The FHA-domain surface and its minibinder, one change at a time

Picture the patch of the target that the binder covers. Exposed strand edges offer free backbone for pairing, greasy side chains lie between them, and charged residues of both signs sit around the rim. The target is an FHA domain-containing protein from Betaproteobacteria, and FHA domains are best known for recognising phosphothreonine. The binder is a small protein of 66 residues: a helix, a short strand, a loop and a second helix.

Target sequence: MSKITITLDDEPVRDVQLVKERTTLGRRPFNDVVLENLAVSGQHACLIQHDLQVLIEDLDSTNGTYVNGRSVKKQKLQNGDTVEIGKFKIKFVDESESEDEAAGPQGLTVSAGFPESAGRSDPSAVLQGYIKVVSGAAIGRELPLTKTVTTFGKPGVAVAAITRSDDNYFVHHVEGVDAPLLNGTAVGKALTPLQPGDQVTLNGTILQFFQR

Starting binder sequence: MSEEEREAELEIVEDLIYFLRNHNFFMSVALDEEDGAYEFSEEDAERIDRKLLRILEELKEELKSQ

Here is the predicted structure of the unmutated complex.
Amino acid sequence: MSKITITLDDEPVRDVQLVKERTTLGRRPFNDVVLENLAVSGQHACLIQHDLQVLIEDLDSTNGTYVNGRSVKKQKLQNGDTVEIGKFKIKFVDESESEDEAAGPQGLTVSAGFPESAGRSDPSAVLQGYIKVVSGAAIGRELPLTKTVTTFGKPGVAVAAITRSDDNYFVHHVEGVDAPLLNGTAVGKALTPLQPGDQVTLNGTILQFFQR
Amino acid sequence: MSEEEREAELEIVEDLIYFLRNHNFFMSVALDEEDGAYEFSEEDAERIDRKLLRILEELKEELKSQ
């Protein structure tokens, strides 16, 4: 049975045995492993046990998930790997591992079945909000609005936010001299709803909101 | 704006403030003309989240004062 050893600033925090198929890590209390730090997303990452393998998957975290100093989206963990989430260091220990690594050298480190659609929607969420970049260098990129708050733009220049409450989405002007335009009208201080098909223009970049 | 609409908006704003104070439900995307899309740095994300929280708190107070 595998475990993780968690430290913060080189101080031990706790050891956690991996007894579930899916073990969530994040700042919010409903996670299986609660990492109380502002640099950790509320739902940051999860550990997935399948076929005697343990994988770490980043859940579209703000600051990313790192394995041995490299940013990952989804990666198989090996005994002694260090996962970094915010300021936490999480050492993976495979307590079932022996010194005989039979067939391990030819073994796949990551299953070919890992999807490119990381952060994909829950199949039961019928109307998921998205923004699609329709101009500029990021044209064609679709970003699922899976979180309560999504901020976008260029920090220090122009930033807008889209918030979600139940099935409703709202756009906010957060930072910048020029407010975002909602269908050509400047977003003010009032709570401003988004509807499918709406266009948001921020600092010359055009985004379209839709639901599917 | 009707009183019913104002009360509904106030509830939404209060819920968003609650979630932001717990830092539970956010994602950030930087958009750059040369580099395309990438996530905010940790420092920028924290600064921007604090600005949004202040904006929502000001909106809450305005809705209450109407």

Nobody has measured binding here; every structure and every effect below comes from a prediction model.

At the start, binder strand residues Met27 and Val29 pair with the backbone of target Val149, Thr151 and Gly153. Binder Phe40 sits among target Thr151, Phe152, Pro155 and Val159. Helix 1 leans on target Thr163, Ser165, Phe170 and Leu191, while helix 2 covers target Val149, Ala161, His172 and Val174 and places Arg47 and Lys51 beside target Glu175. Each design below is compared with the incumbent, the best so far.

Real talk: is p.Leu52Ile bad news for binding? Result: yes, predicted binding suffers, and the incumbent stays. Leu52, on helix 2, touches target Val149, Ala161 and His172; Ile52 touches only Val174. Binder Glu9 and Leu59 also let go of target Leu191. The branched side chain probably fills this greasy spot less well, though it is no smaller.

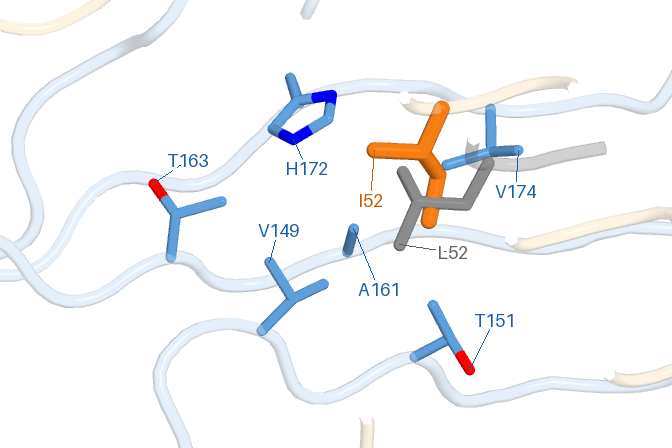
The p.Leu52Ile change, with the old side chain in gray, the new one in orange and target residues including Val149, Ala161, His172 and Val174 in blue. Throughout, dashed lines are the polar contacts of just the one model drawn; the text follows the consensus of the predictions, so the two can differ.

Which direction does binding move with p.Asn24Asp? Result: nowhere; it is predicted to stay flat, and the incumbent stays. Asn24, in the loop before the strand, only grazes target Arg28, and Asp24 finds no lasting partner. Nearby, binder Glu42 gains a salt bridge with target Arg28 and Glu39 a hydrogen bond to the backbone of target Gly42. The contacts don't say why these gains count for so little.

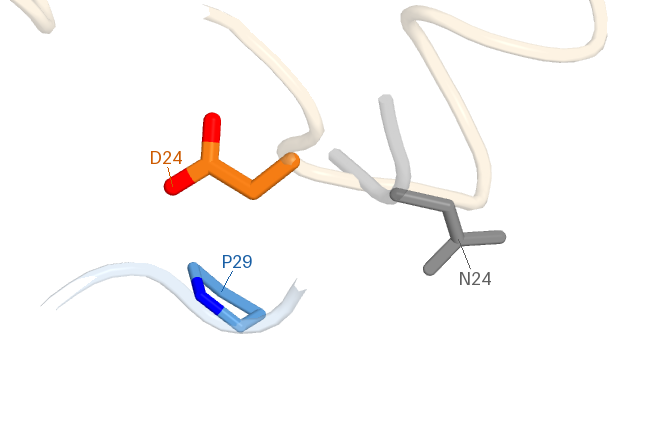
The p.Asn24Asp change near target Pro29, with the old binder laid onto the new pose.

My supervisor asked me to check this one, so help me out: is the p.Phe25Met/p.Tyr38Ile/p.Leu56Glu version a better binder than the incumbent? Result: no, it is predicted to be a poorer one, and the incumbent stays. In the loop before the strand, Phe25 rests on target Arg28, while Met25 moves to Val149. Ile38, in the long loop, reaches target Leu38, and Glu56, on helix 2, hydrogen-bonds to His172. Yet the pose shifts, and binder Leu20 and Leu52 both lose Val149. A likely reason is that these new contacts don't repay the lost greasy ones; which change is to blame stays open.

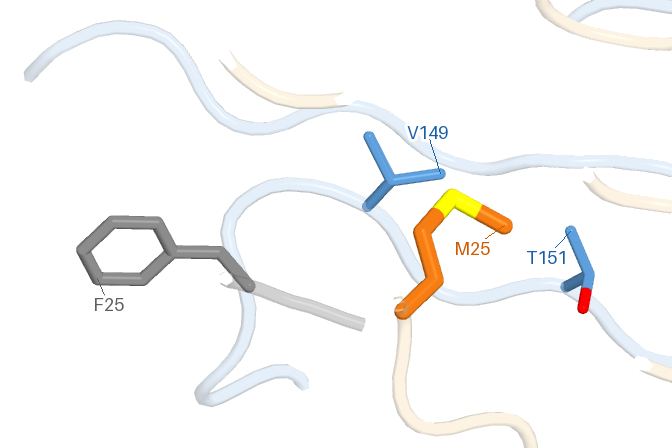
The p.Phe25Met change beside target Val149 and Thr151, with the old binder laid onto the new pose.

So, is p.Ser28Lys/p.Leu31Tyr bad news? Result: yes, predicted binding suffers, and the incumbent stays. Ser28 is on the strand and Leu31 just after it. Lys28 merely brushes target Leu143, Thr150 and Thr151. Tyr31 packs against Val133 and Thr205, but the backbone pairing of residue 31 with Gly153 disappears, as does that of binder Val29. Losing this strand pairing probably hurts, whichever change causes it.

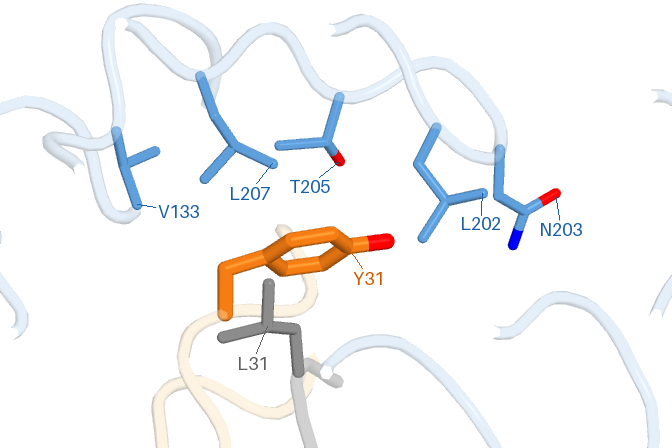
The p.Leu31Tyr change near target Val133, Thr205 and Leu207, with the old binder laid onto the new pose.

Which way does binding go with p.Gly36Asn/p.Phe40Tyr/p.Ala45Val? Result: downward, by prediction, and the incumbent stays. Phe40, in the long loop, fills a greasy pocket. Tyr40 keeps target Thr151, Phe152 and Pro155 and adds hydrogen bonds to the backbone of Phe152 and Gly153, but loses Val159. Asn36, in the same loop, and Val45, on helix 2, only graze target Arg141 and Arg27. Perhaps the added hydroxyl suits so greasy a pocket poorly, but three changes came together.

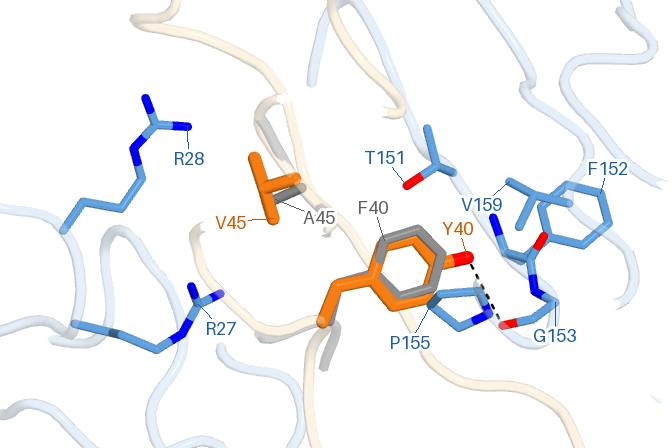
The p.Phe40Tyr and p.Ala45Val changes near target Arg27, Phe152, Pro155 and Val159, with the old binder laid onto the new pose.

Would you pick p.Phe25Leu/p.Leu31Phe over the incumbent? Result: no, it is predicted to be the poorer binder, and the incumbent stays. Phe31 gathers target Val133, Ala138, Phe152 and Leu207 and keeps its backbone pairing with Gly153. Leu25, though, gives up Arg28 for passing touches, and the pose shifts, costing binder Leu52 its hold on Val149. The extra aromatic surface at 31 apparently doesn't make up for losses elsewhere.

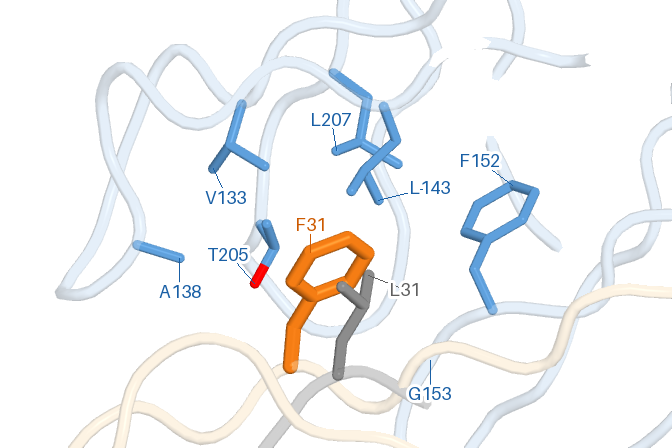
The p.Leu31Phe change near target Val133, Ala138, Phe152 and Leu207.

Back to position 24: is p.Asn24Leu bad news? Result: no, good news; predicted binding rises, and this design becomes the incumbent. Leu24 itself has no steady target contact. Around it, binder Tyr38 packs against target Leu38, Glu39 pairs with that residue's backbone, and Glu42 bridges to Arg28. Asp24 brought the same salt bridge without a gain, so the bridge alone can't explain the rise.

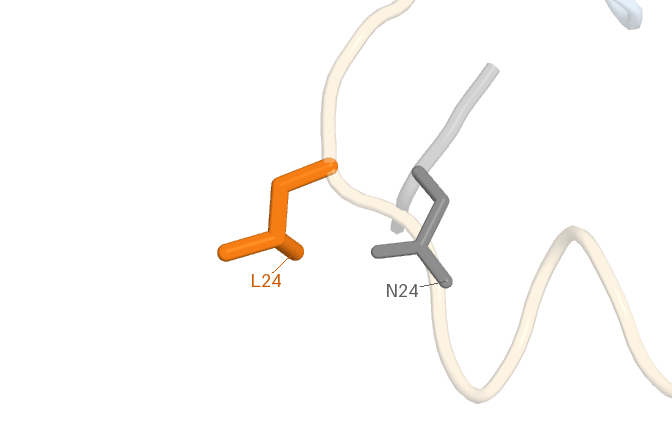
The p.Asn24Leu change, with the old binder laid onto the new pose and no target residue close enough to draw.

Which direction does binding move with p.Phe19Asn/p.Phe25Gln/p.Phe26Ile? Result: upward, by prediction, and this design becomes the incumbent. Asn19, on helix 1, still rests on target Thr148, as Phe19 did. Ile26, on the strand, still covers Val149. The clearest difference is at 25, where Phe25 only grazes Lys147 but Gln25 packs on Thr148 and pairs through its backbone with Thr148 and Val149. A polar side chain probably suits that threonine, though the three changes can't be separated.

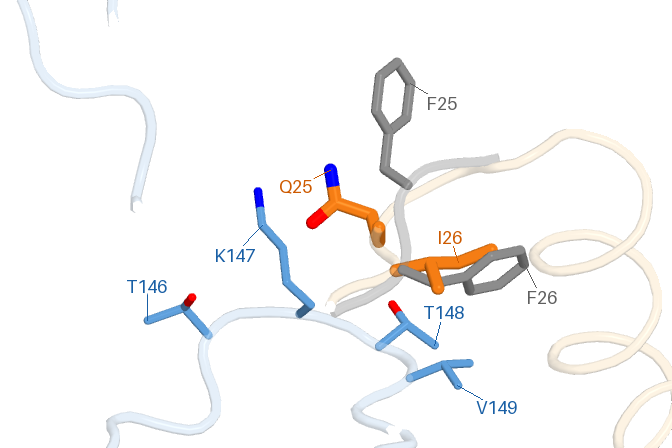
The p.Phe25Gln and p.Phe26Ile changes near target Lys147, Thr148 and Val149.

Is p.Leu20Phe/p.Asp32Lys/p.Ile55Ala the better binder? Result: no, it is predicted to be far poorer, and the incumbent stays. On helix 1, Phe20 keeps Leu20's contact with target Val149. In the loop after the strand, Asp32 has a salt bridge with target Lys154, and Lys32 loses it. On helix 2, Ala55 is too short to hold Val174 as Ile55 does. Placing positive near positive is a likely part of the cost, but not provably the main part.

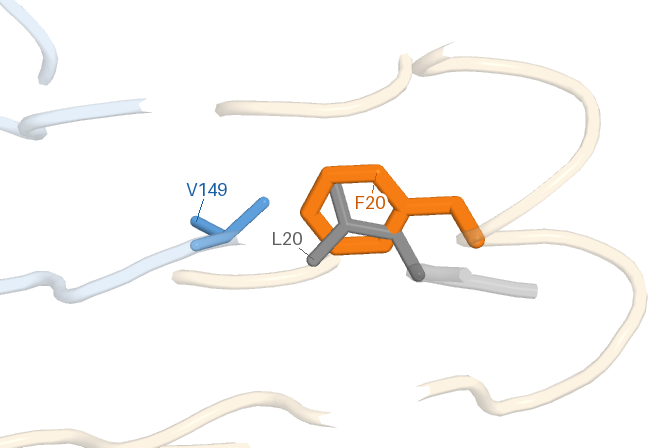
The p.Leu20Phe change against target Val149.

Real talk again: is p.Ile26Phe/p.Tyr38Phe bad news? Result: yes, predicted binding suffers, and the incumbent stays. Phe26 still covers target Val149, and Phe38 gains Leu38 and Ala39. Binder Glu42 even bridges to target Arg27 and Arg28. Against that, Gln25 loses its packing on Thr148. The contacts alone don't account for the drop.

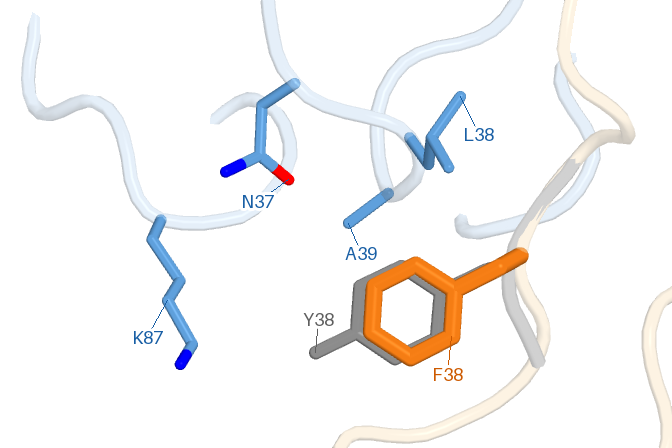
The p.Tyr38Phe change near target Leu38, Ala39 and Lys87.

Which way does p.Leu31Gln push binding? Result: nowhere; the prediction is flat, and the incumbent stays. Leu31 touches target Phe152, Gly153 and Leu207. Gln31 keeps only Gly153, including the backbone pairing. That surviving pairing may be why losing the greasy contacts costs so little.

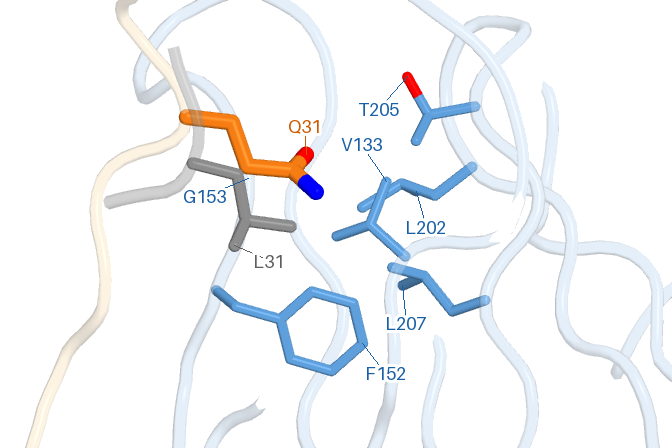
The p.Leu31Gln change near target Phe152, Gly153 and Leu207.

Here is one to weigh up: does p.Ala37Leu/p.Leu52Phe beat the incumbent? Result: yes, it is predicted to be the better binder, and it becomes the incumbent. Ala37, in the long loop, only brushes target Arg141, while Leu37 packs against it. On helix 2, Phe52 keeps Ala161, His172 and Val174 and adds Val149 and Thr163. Larger greasy side chains probably cover more of the surface here, but the two changes share the credit.

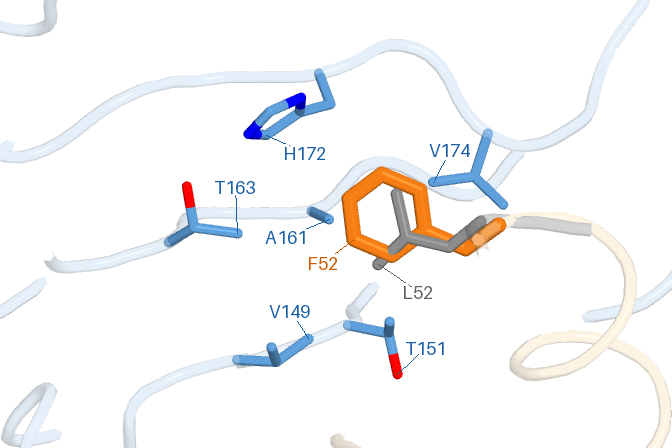
The p.Leu52Phe change near target Val149, Ala161, Thr163, His172 and Val174.

Is p.Leu37Glu/p.Phe40Lys/p.Leu59Tyr bad news? Result: yes, predicted binding suffers badly, and the incumbent stays. Lys40 drops every steady contact Phe40 had, with target Thr151, Phe152, Pro155 and Val159. Glu37 also loses its hold on Arg141, despite the opposite charge. Tyr59, near the end of helix 2, does pack on Lys189 and Ala190. A charged side chain is probably a poor tenant for the greasy pocket at 40, though the changes weren't tried apart.

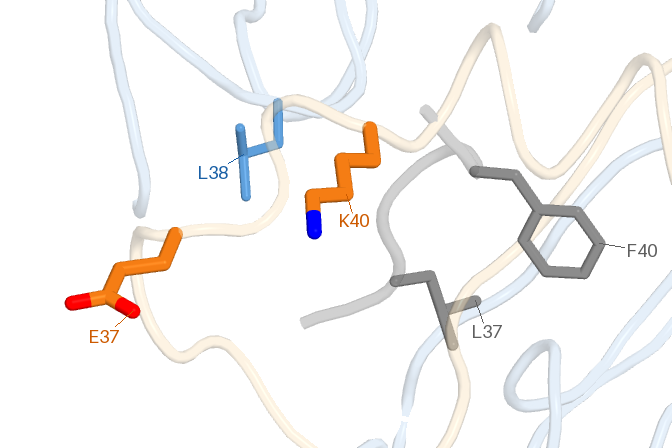
The p.Phe40Lys and p.Leu37Glu changes near target Leu38, with the old binder laid onto the new pose.

Which direction does binding move with p.Leu16Glu/p.Ser28Ala/p.Lys51Leu? Result: far downward, by prediction, and the incumbent stays. Glu16, on helix 1, stays on target Thr163 and adds hydrogen bonds to Thr163 and His172. Ala28 brushes Thr151 just as Ser28 did. On helix 2, Leu51 packs on Val174 and Glu175 but gives up Lys51's salt bridge with Glu175. Losing that charge pairing probably contributes, alongside a shifted pose.

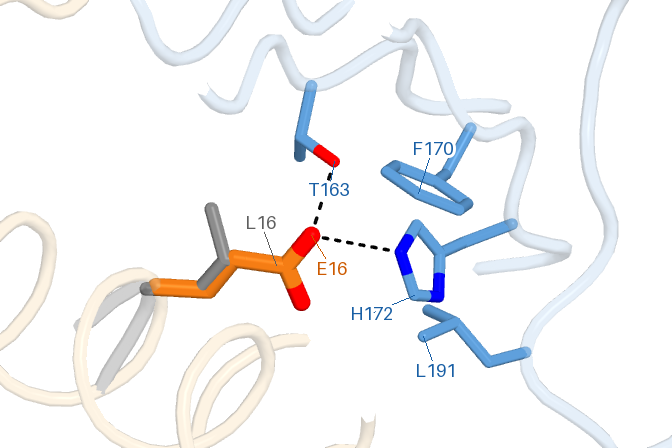
The p.Leu16Glu change near target Thr163, Phe170, His172 and Leu191, with the old binder laid onto the new pose.

Should p.Ile12Gln/p.Leu16Tyr/p.Val29Ile replace the incumbent? Result: no, it is predicted to be a poorer binder, and the incumbent stays. Ile12, on helix 1, packs on target Ser165, Phe170 and Leu191; Gln12 holds nothing steadily. Tyr16 moves onto those same residues and hydrogen-bonds to Thr163 and His172. Ile29 keeps Val29's contacts on the strand. Polar Gln12 probably fits this greasy patch badly, and Tyr16 doesn't make up the difference.

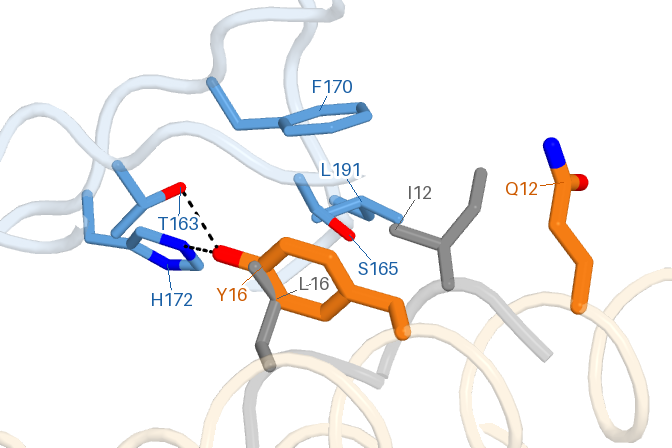
The p.Leu16Tyr and p.Ile12Gln changes near target Thr163, Ser165, Phe170, His172 and Leu191, with the old binder laid onto the new pose.

Is p.Leu31Asp/p.Asp44Tyr/p.Leu56Glu bad news? Result: yes, predicted binding suffers badly, and the incumbent stays. In the incumbent, Leu31 holds target Gly153 and Leu207, Asp44 at the start of helix 2 packs on Pro155, and Leu56 grazes His172. For the new version the model can't settle on a trustworthy arrangement, so its contacts can't be read and no single change can be blamed.

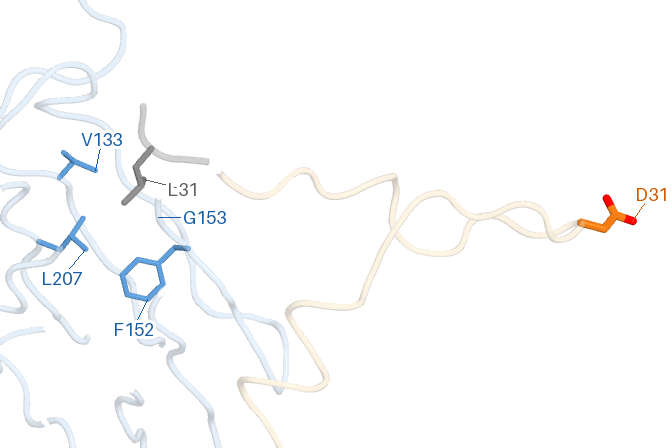
The p.Leu31Asp change near target Val133, Phe152, Gly153 and Leu207, with the variant laid onto the earlier design's pose.

Which way does p.Met27Asp/p.Val29Ile move binding? Result: nowhere; it is predicted to stay flat, and the incumbent stays. Both positions are on the strand, and both keep their backbone pairing. Asp27 still packs on target Lys147 and Thr150 and adds a salt bridge with Lys147; Ile29 keeps Leu143 and adds Thr150. Opposite charges should suit each other here, yet the contacts don't show why no gain follows.

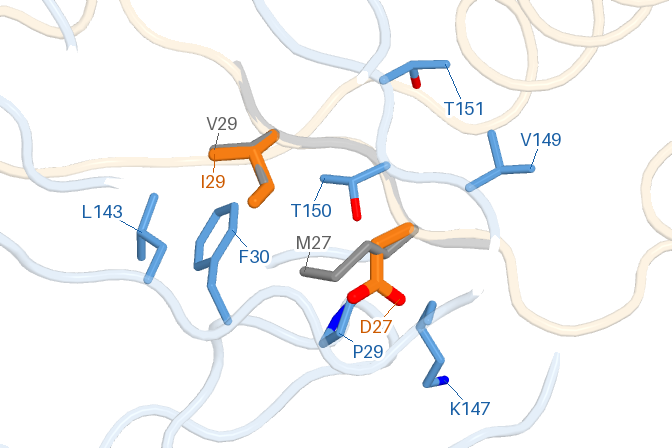
The p.Met27Asp and p.Val29Ile changes near target Leu143, Lys147, Thr150 and Thr151, with the old binder laid onto the new pose.

The overall best is therefore the design that brought in Leu37 and Phe52, which also carries Asn19, Leu24, Gln25 and Ile26. It is predicted to bind far better than the starting binder, with a confidently modelled interface.

Final binder sequence: MSEEEREAELEIVEDLIYNLRNHLQIMSVALDEEDGLYEFSEEDAERIDRKFLRILEELKEELKSQ

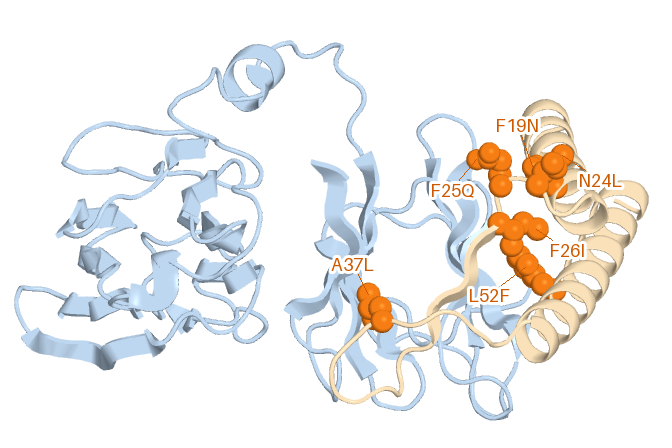
The whole final complex, with the target in pale blue, the binder in pale orange and the side chains that differ from the start as orange spheres.

What does this target want from a binder? The predictions favor a strand whose backbone, at binder positions 25, 27, 29 and 31, pairs with target Thr148 to Gly153. Side chains there have some freedom: Gln31 is tolerated alone, as are Asp27 and Ile29 together. They favor Phe at 40, since both Tyr and Lys came with losses, and a large, flat greasy residue at 52, where Ile alone did worse. Greasy residues at 12 and 16 and Leu at 37 look sensible too, and so does Lys at 51, facing target Glu175, though those lessons come from combined changes. Leu24 helps without a visible reason. What to avoid, as far as the predictions go, is charge in the greasy pocket around 40, the loss of charge pairing at the rim, and any swap that wins a new contact by disturbing the strand.